Following a nanobody design against an ester cyclase, one trial at a time

The target is an ester cyclase from Streptosporangiales.

Target sequence, numbered from 1 along the chain: MEKLQATAREFYTAIDSQDWNTVERLVTPDFVAQVSDSSPMELPAWRQQLEMFHQGFPDGHHIIDEYVIGANAVVTRCRFQGTHTGVFHEIAPTGRDVSAGVIHIDHFIDGKIARHLGQLNMLGMLSQLRATPERD
Starting nanobody, numbered the same way: QVQLQESGGGLVQPGGSLRLSCAASGFTFSLYDMRWYRQAPGEEREFVAFINWKGTTINYADSVKGRFTISRDNGKNTLYLQMNSLKPEDTAVYFCVAKHRYSPKSWGQGTQVTVSS

Predicted starting complex, target first:
């Protein structure tokens, strides 16, 4: 349904803009996030994880390449992009650009996101930060 | 079209100071995150400092932290880099860089800083 896709789009725009009031409005009271191999996180813990990404990549954002719409779920295939201009995973700012694939599944209850699941290519992202610059 | 012009470079002795400026035009400066990069001969461009569009988030490369200060004046469309306690390894061409979240970086032409010992 187009309403679910519009809500998912607003959700990622709010995340990218660090608009936590909008994020809180779009999710259920018992919202749970789980990204890659993480333990399930309630909203406050998940916000802290997102703030770590924004610390490392202040211009960090999602480019959504694809939506797959189910009855009560939206899958987004994205690229997370940004420039490493802050500390990230104890790596001092390198100034390098990253583009990492991420797939999310957002499960809805009554038009709000109840479960946010994600799989981020973290190895690829970290490899881009540690790559030796081309010298020759 | 984004236009960036750096100035304020020059020759300075170790321990000295310089203040770089970057005049911006052709875009809404107050909506862009700004950066300084530098490039020594035969090296890749190296991140120096970052300031977001509001001026509320500021980050530095470890090699310059405590010695360099980035700032911006949105009323004058100008980015600054105050460089103190300069070292020979700070010798490089310094580039002003503008970026909006969804656009590519825009680079200035650079200004030479030489710290001779």
């Amino acid at each position: 349904m187009e309403k679910l896709q519009a809500t998912a789009r607003e959700f990622y725009t709010a995340i990218d803009s660090q608009d936590w009031n909008t994020v809180e409005r779009l999710v259920t009271p018992d919202f749970v996030a789980q990204v890659s191999d993480s333990s399930p996180m309630e909203l406050p813990a998940w916000r802290q994880q997102l703030e770590m990404f924004h610390q490392g990549f202040p211009d960090g954002h999602h480019i959504i390449d694809e939506y797959v719409i189910g009855a009560n779920a939206v899958v987004t295939r994205c690229r997370f992009q940004g420039t490493h201009t802050g500390v990230f995973h104890e790596i001092a700012p390198t100034g390098r650009d990253v583009s990492a694939g991420v797939i999310h599944i957002d499960h809805f209850i009554d038009g709000k996101i109840a479960r946010h699941l994600g799989q981020l290519n973290m190895l690829g992202m970290l490899s881009q930060l540690r790559a030796t610059p081309e010298r020759d | 079209q984004v236009q960036l012009q750096e100035s304020g470079g020059g020759l300075v002795q170790p321990g000295g100071s310089l203040r770089l400026s970057c005049a911006a035009s052709g875009f809404t400066f107050s909506l862009y995150d700004m950066r300084w990069y530098r490039q020594a001969p035969g090296e890749e461009r190296e991140f120096v400092a970052f300031i977001n569009w509001k001026g509320t988030t500021i980050n530095y490369a470890d090699s310059v932290k405590g010695r360099f200060t980035i700032s911006r004046d949105n009323g004058k469309n100008t980015l600054y880099l105050q460089m103190n306690s300069l070292k020979p390894e700070d010798t490089a061409v310094y580039f002003c860089v503008a970026k909006h979240r969804y656009s590519p970086k825009s680079w200035g032409q650079g200004t030479q800083v030489t710290v001779s010992s």

Every structure and every outcome below is computed by a structure prediction model; none has been measured in the lab.

Trial 1. The first mutation is T57N, in CDR2 of the binder. Predicted binding is essentially unchanged, and the starting design stays the parent. T57 only grazes the target's P58, and N57 does the same. Swapping one small polar side chain for another at the rim of the contact probably gives the target little to respond to.

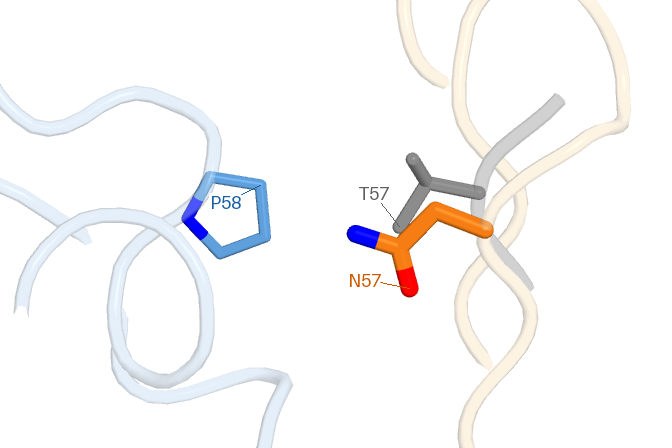
T57N beside the target's P58, with the old side chain in gray, the new one in orange and the target's residues in blue. In every panel, a dashed line is a polar contact in that particular model; some don't hold up in repeat predictions, and the text doesn't count them.

Trial 2. Two CDR3 mutations are made together, R101K and K105A. The pair comes out ahead of the parent in the prediction and becomes the new parent. In the old design, R101 packs against the target's H61 and bonds to it through its own backbone, while K105 forms a salt bridge with the target's D97. The new K101 uses its side chain to hydrogen-bond to the backbone of D16 and G60, and it packs against D16, D59 and H61. A105 makes no steady contact, so the D97 salt bridge is gone. Meanwhile the binder's R35 gains a hydrogen bond to T83 and packing on T83 and T85. The new contacts may outweigh the lost salt bridge, but the two mutations are not separated here.

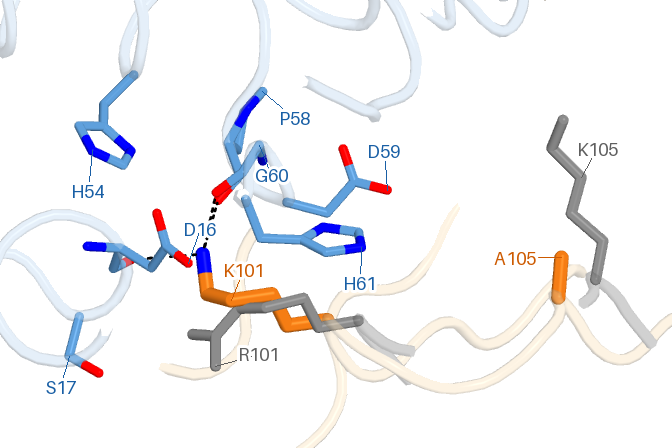
R101K and K105A, with the target's D16, D59, G60 and H61 among the residues drawn.

Trial 3. Next is W53P, in CDR2. Predicted affinity is higher, and P53 is carried forward in the new parent. Neither the tryptophan nor the proline steadily touches the target, so any effect must be indirect. Elsewhere, Y102 gains packing on the target's I63, but K101 loses its hydrogen bond to the backbone of G60, and the binder's D33 now sits close to the target's D59, two negative charges near each other. These mixed changes don't explain the gain.

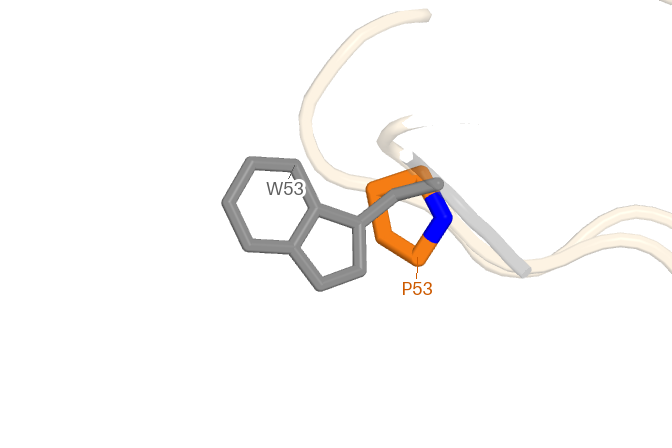
W53P, at a position with no target residue close enough to be drawn.

Trial 4. Four mutations go in at once: R35K in CDR1, F50L in CDR2, and K99R and Y102H in CDR3. Predicted affinity is far lower, and the parent is kept. In the parent, R35 and K99 both form salt bridges with the target's D59, F50 packs on P58 and T85, and Y102 hydrogen-bonds to D16 while packing on H61 and I63. The model finds no reliable placement for the variant, so its own contacts can't be read. R35K and K99R keep their positive charges, so loss of charge is an unlikely cause, but nothing here shows which mutation does the damage.

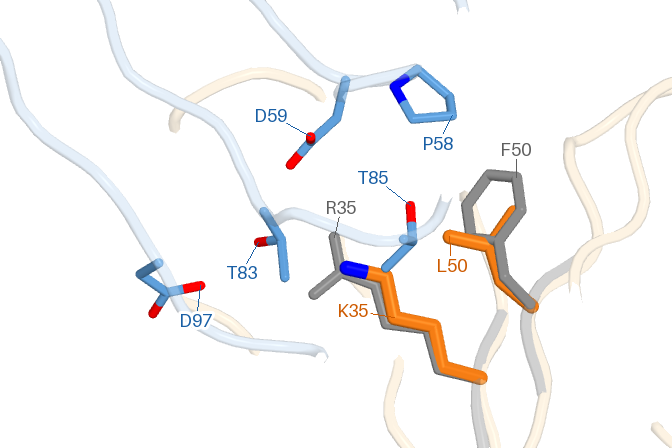
R35K and F50L, laid onto the parent's pose, near the target's P58, D59, T83, T85 and D97.

Trial 5. N59Y is a single mutation in CDR2. It comes out behind the parent in the prediction and is not kept. The side chain of N59 hydrogen-bonds to the backbone of the target's T85 and packs on T85 and G86. Y59 still packs on both and reaches V87 as well, but the hydrogen bond is gone. Elsewhere, K99 and K101 pick up contacts and D33 is no longer crowded against D59, while Y102 loses its packing on I63. The likeliest reason for the drop is that extra aromatic surface does not replace the lost polar contact.

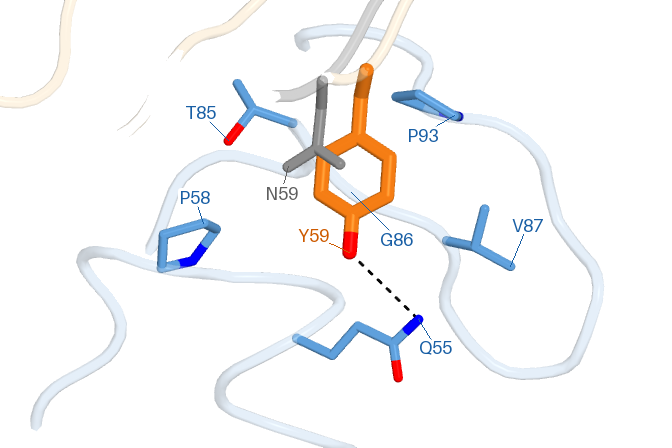
N59Y, with the target's T85, G86 and V87 among the residues drawn.

Trial 6. N52D, also in CDR2, leaves predicted binding about where it was, so the parent stands. The mutation adds a negative charge, but neither N52 nor D52 steadily touches the target. With no partner nearby, the new charge probably has little to act on.

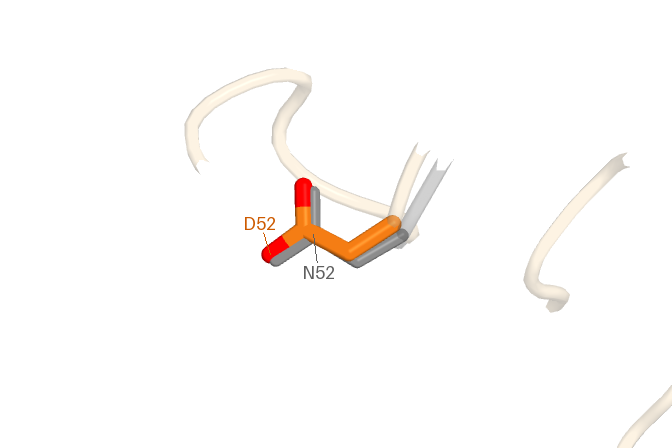
N52D, at a position with no target residue close enough to be drawn.

Trial 7. This variant combines D33L in CDR1, F50P and N59S in CDR2, and Y102V in CDR3. It falls far behind the parent in the prediction and is dropped. D33L takes away a negative charge lying close to the target's D59, which might look helpful on its own. The other three mutations shrink side chains that make contact: F50 on P58 and T85, N59 on T85 and G86, and Y102 on D16, H61 and I63. The model can't place this variant with confidence either. Losing several contacts together is a plausible cause, though the blame can't be divided among them.

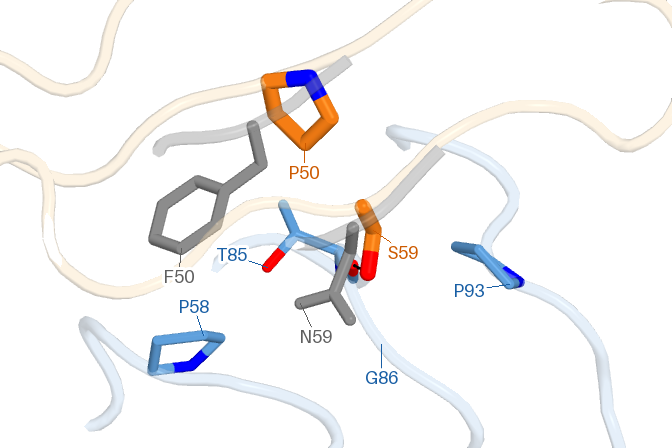
N59S and F50P, with the target's P58, T85, G86 and P93.

Trial 8. L31N is made alone in CDR1. Predicted binding is unchanged, to within a small margin, and the parent stays. Leucine and asparagine differ greatly in polarity, yet neither makes a steady contact with the target from position 31, which probably explains the indifference.

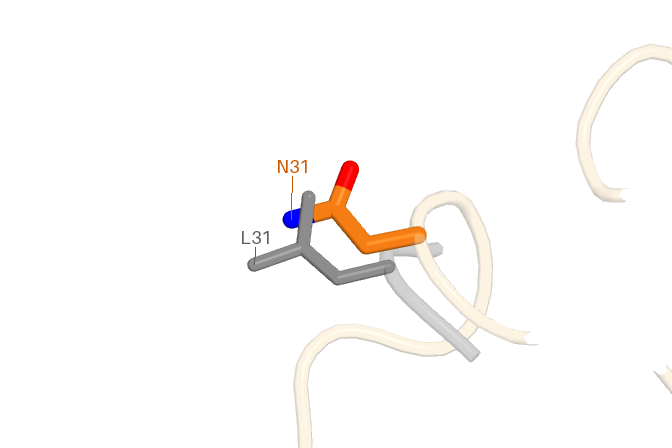
L31N, at a position with no target residue close enough to be drawn.

Trial 9. The four mutations are D33F in CDR1, N59L in CDR2, and K101V and Y102G in CDR3. Predicted binding is greatly reduced, and the parent is retained. Three of the replaced residues hydrogen-bond through their side chains in the parent: N59 to the backbone of the target's T85, K101 to the backbone of D16, and Y102 to D16. Leucine, valine and glycine have no side chain that can do this. That shared loss may be behind the result, but the variant has no dependable pose in which to check it.

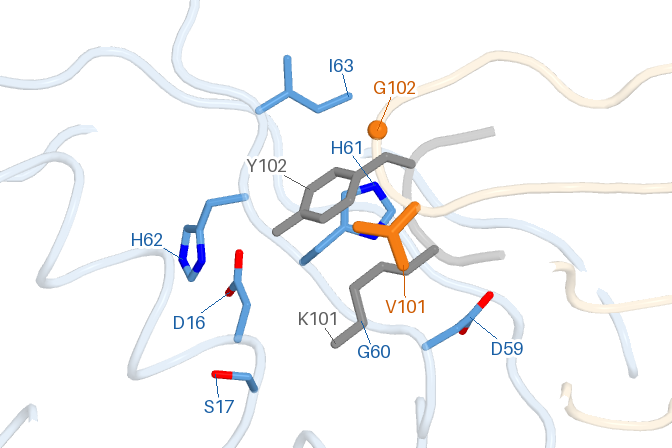
K101V and Y102G, with the target's D16, D59, H61 and I63 among the residues drawn.

Trial 10. Here D33E and R35V in CDR1 join F50H in CDR2 and K99E in CDR3. Predicted affinity is far lower, so nothing is carried forward. In the parent, R35 and K99 each pair their positive charge with the target's D59. R35V removes one of those charges, and K99E replaces the other with a negative one, while D33E keeps a negative charge in the same area. Repulsion from D59 is a reasonable suspect, but F50H also changes a contact with P58 and T85, and the model gives no trustworthy pose.

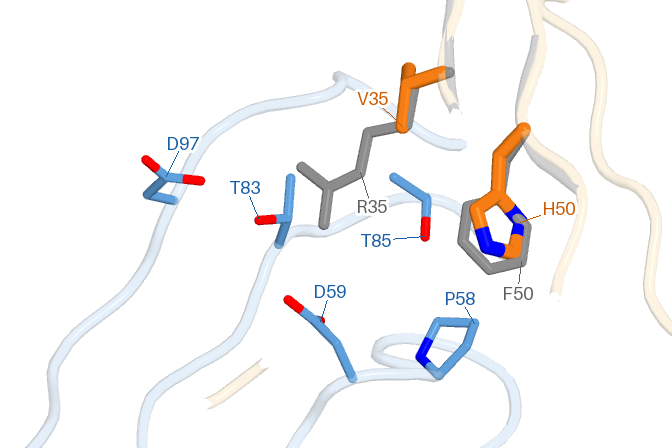
R35V and F50H, laid onto the parent's pose, near the target's P58, D59, T83, T85 and D97.

Trial 11. R35Q in CDR1, F50E and N59T in CDR2, and K101H in CDR3 are tried together. The variant comes out far behind in the prediction, and the parent remains. F50 is an aromatic residue packed on the target's P58 and T85; glutamate puts a charge there instead, which probably suits that patch poorly. The other three mutations alter contacts with D59, T83, T85, G86, D16 and H61, so F50E can't be held solely responsible. Once more the binder has no settled position on the target.

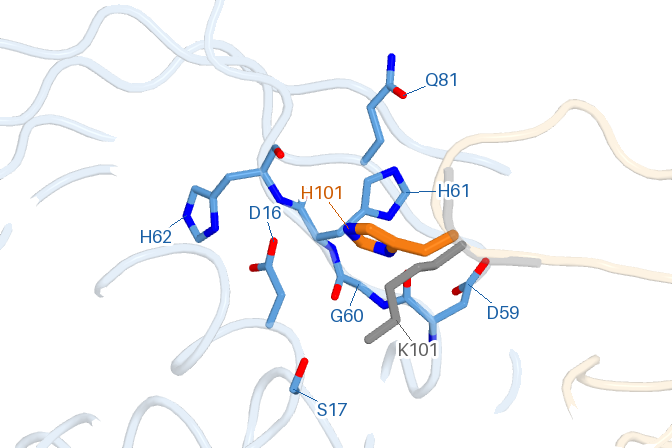
K101H, laid onto the parent's pose, with the target's D16, D59, G60 and H61 among the residues drawn.

Trial 12. The set is D33K in CDR1, F50Q in CDR2, and K99Y and K101Y in CDR3. Predicted binding is much reduced, and the parent is unchanged. K99Y removes the salt bridge to the target's D59, and K101Y takes a second positive charge away from the area around D16 and D59. D33K brings a positive charge to a nearby position, but it does not rescue the design. Lost charge pairing may contribute, as may the loss of the F50 ring, and without a confident pose the two can't be told apart.

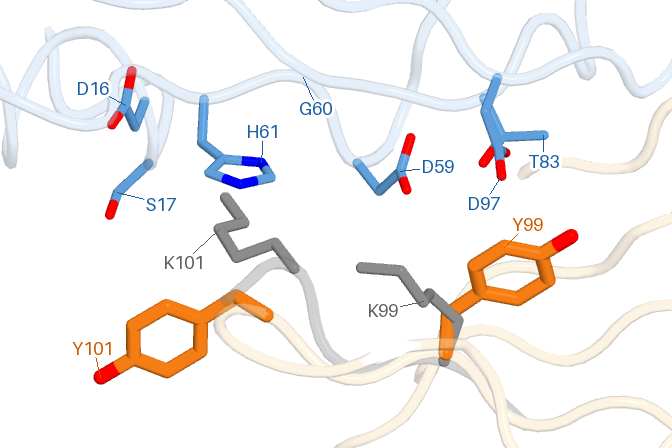
K101Y and K99Y, laid onto the parent's pose, with the target's D16, D59 and H61 among the residues drawn.

Trial 13. F50L now appears alone, in CDR2. Predicted affinity is lower, and the parent keeps F50. The phenylalanine packs on the target's P58 and T85, whereas the leucine reaches only T85. A smaller side chain without a ring probably covers less of this patch. The drop is less severe than in trial 4, where F50L came with three other mutations.

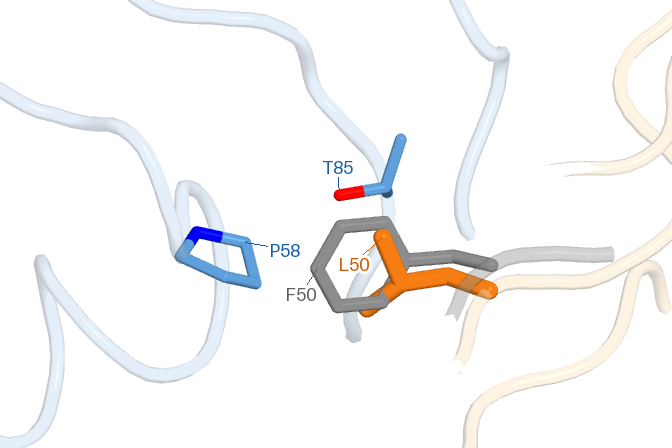
F50L beside the target's P58 and T85.

Trial 14. L31N returns, in CDR1, alongside three CDR3 mutations: H100Q, K101R and S103T. Together they come out ahead in the prediction, and all four enter the new parent. Positions 31, 100 and 103 have no steady contact with the target before or after. K101 hydrogen-bonds to the backbone of D16 and packs on D59 and H61; R101 gives up that bond but packs on D16, S17, D59 and H61. D33 is also no longer crowded against D59. The broader packing of a still positively charged side chain may help, though L31N is the only one of the four tested alone, and it made no difference then.

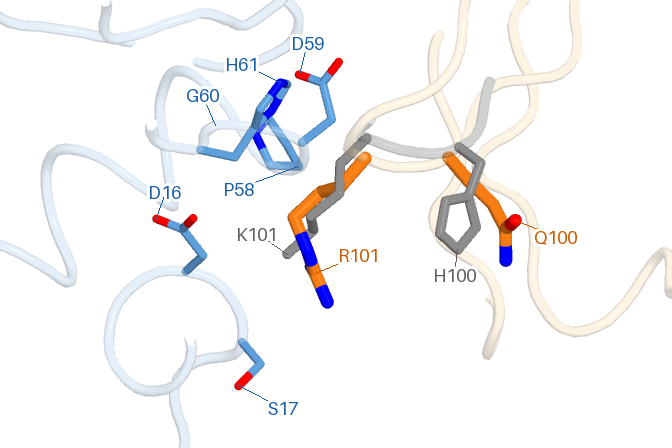
K101R and H100Q, with the target's D16, S17, D59 and H61 among the residues drawn.

Trial 15. R35Q is made alone in CDR1. Predicted binding is about the same, so the parent keeps R35. The arginine has a salt bridge with the target's D59, a hydrogen bond to T83 and packing on T83 and T85. Glutamine only grazes T83 and T85. That so much contact can go at so little predicted cost is surprising; perhaps K99, which also pairs with D59, covers for it.

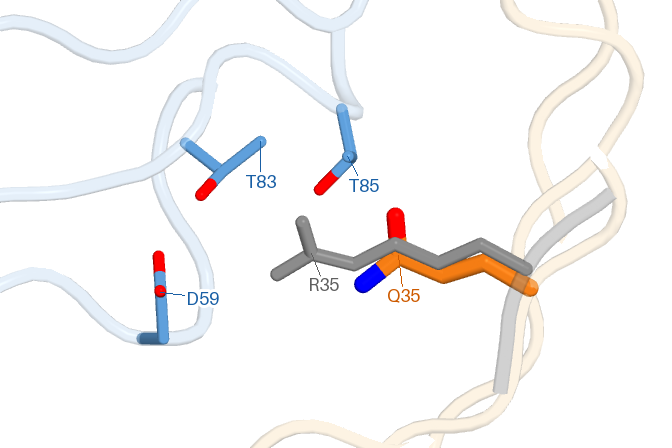
R35Q beside the target's D59, T83 and T85.

The best design overall is the one from trial 14, predicted to bind far better than the start. It differs from the start by L31N, W53P, H100Q, S103T and K105A; position 101 has gone from arginine to lysine and back.

Final nanobody: QVQLQESGGGLVQPGGSLRLSCAASGFTFSNYDMRWYRQAPGEEREFVAFINPKGTTINYADSVKGRFTISRDNGKNTLYLQMNSLKPEDTAVYFCVAKQRYTPASWGQGTQVTVSS

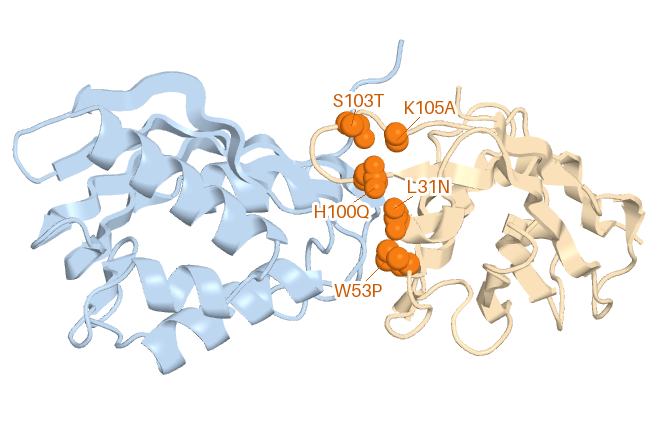
The whole final complex, with the target in pale blue, the binder in pale orange and the side chains that differ from the start as orange spheres.

What does this target want from a binder? The clearest evidence is in CDR2. At position 50 the predictions favor phenylalanine, whose ring covers the target's P58 and T85; leucine alone does worse. At 59 they favor asparagine, which hydrogen-bonds to the backbone of T85; tyrosine alone does worse despite its added contacts.

In CDR3, the acidic residues D16 and D59 make positive side chains at 99 and 101 a sensible choice. Lysine and arginine both appear at 101 in successful parents, and their ranking is unsettled because each swap came with other mutations. Tyrosine at 102 reaches D16 and H61. Replacements at 99 and 102 were tried only within groups that did far worse, so keeping K99 and Y102 is cautious advice, not a proven need. The same holds for D33, despite its negative charge near D59.

R35 looks useful but replaceable, since glutamine matches it in the final design. Positions 31, 52 and 57 tolerated single changes, and proline at 53 is favored for reasons the contacts don't reveal. Framework residues Y37 and F47 also touch the target, around G95, but were never varied.

What the predictions warn against most strongly is changing several contact residues at once: every variant that altered three or more of the contact positions 35, 50, 59, 99, 101 and 102 together lost its reliable pose.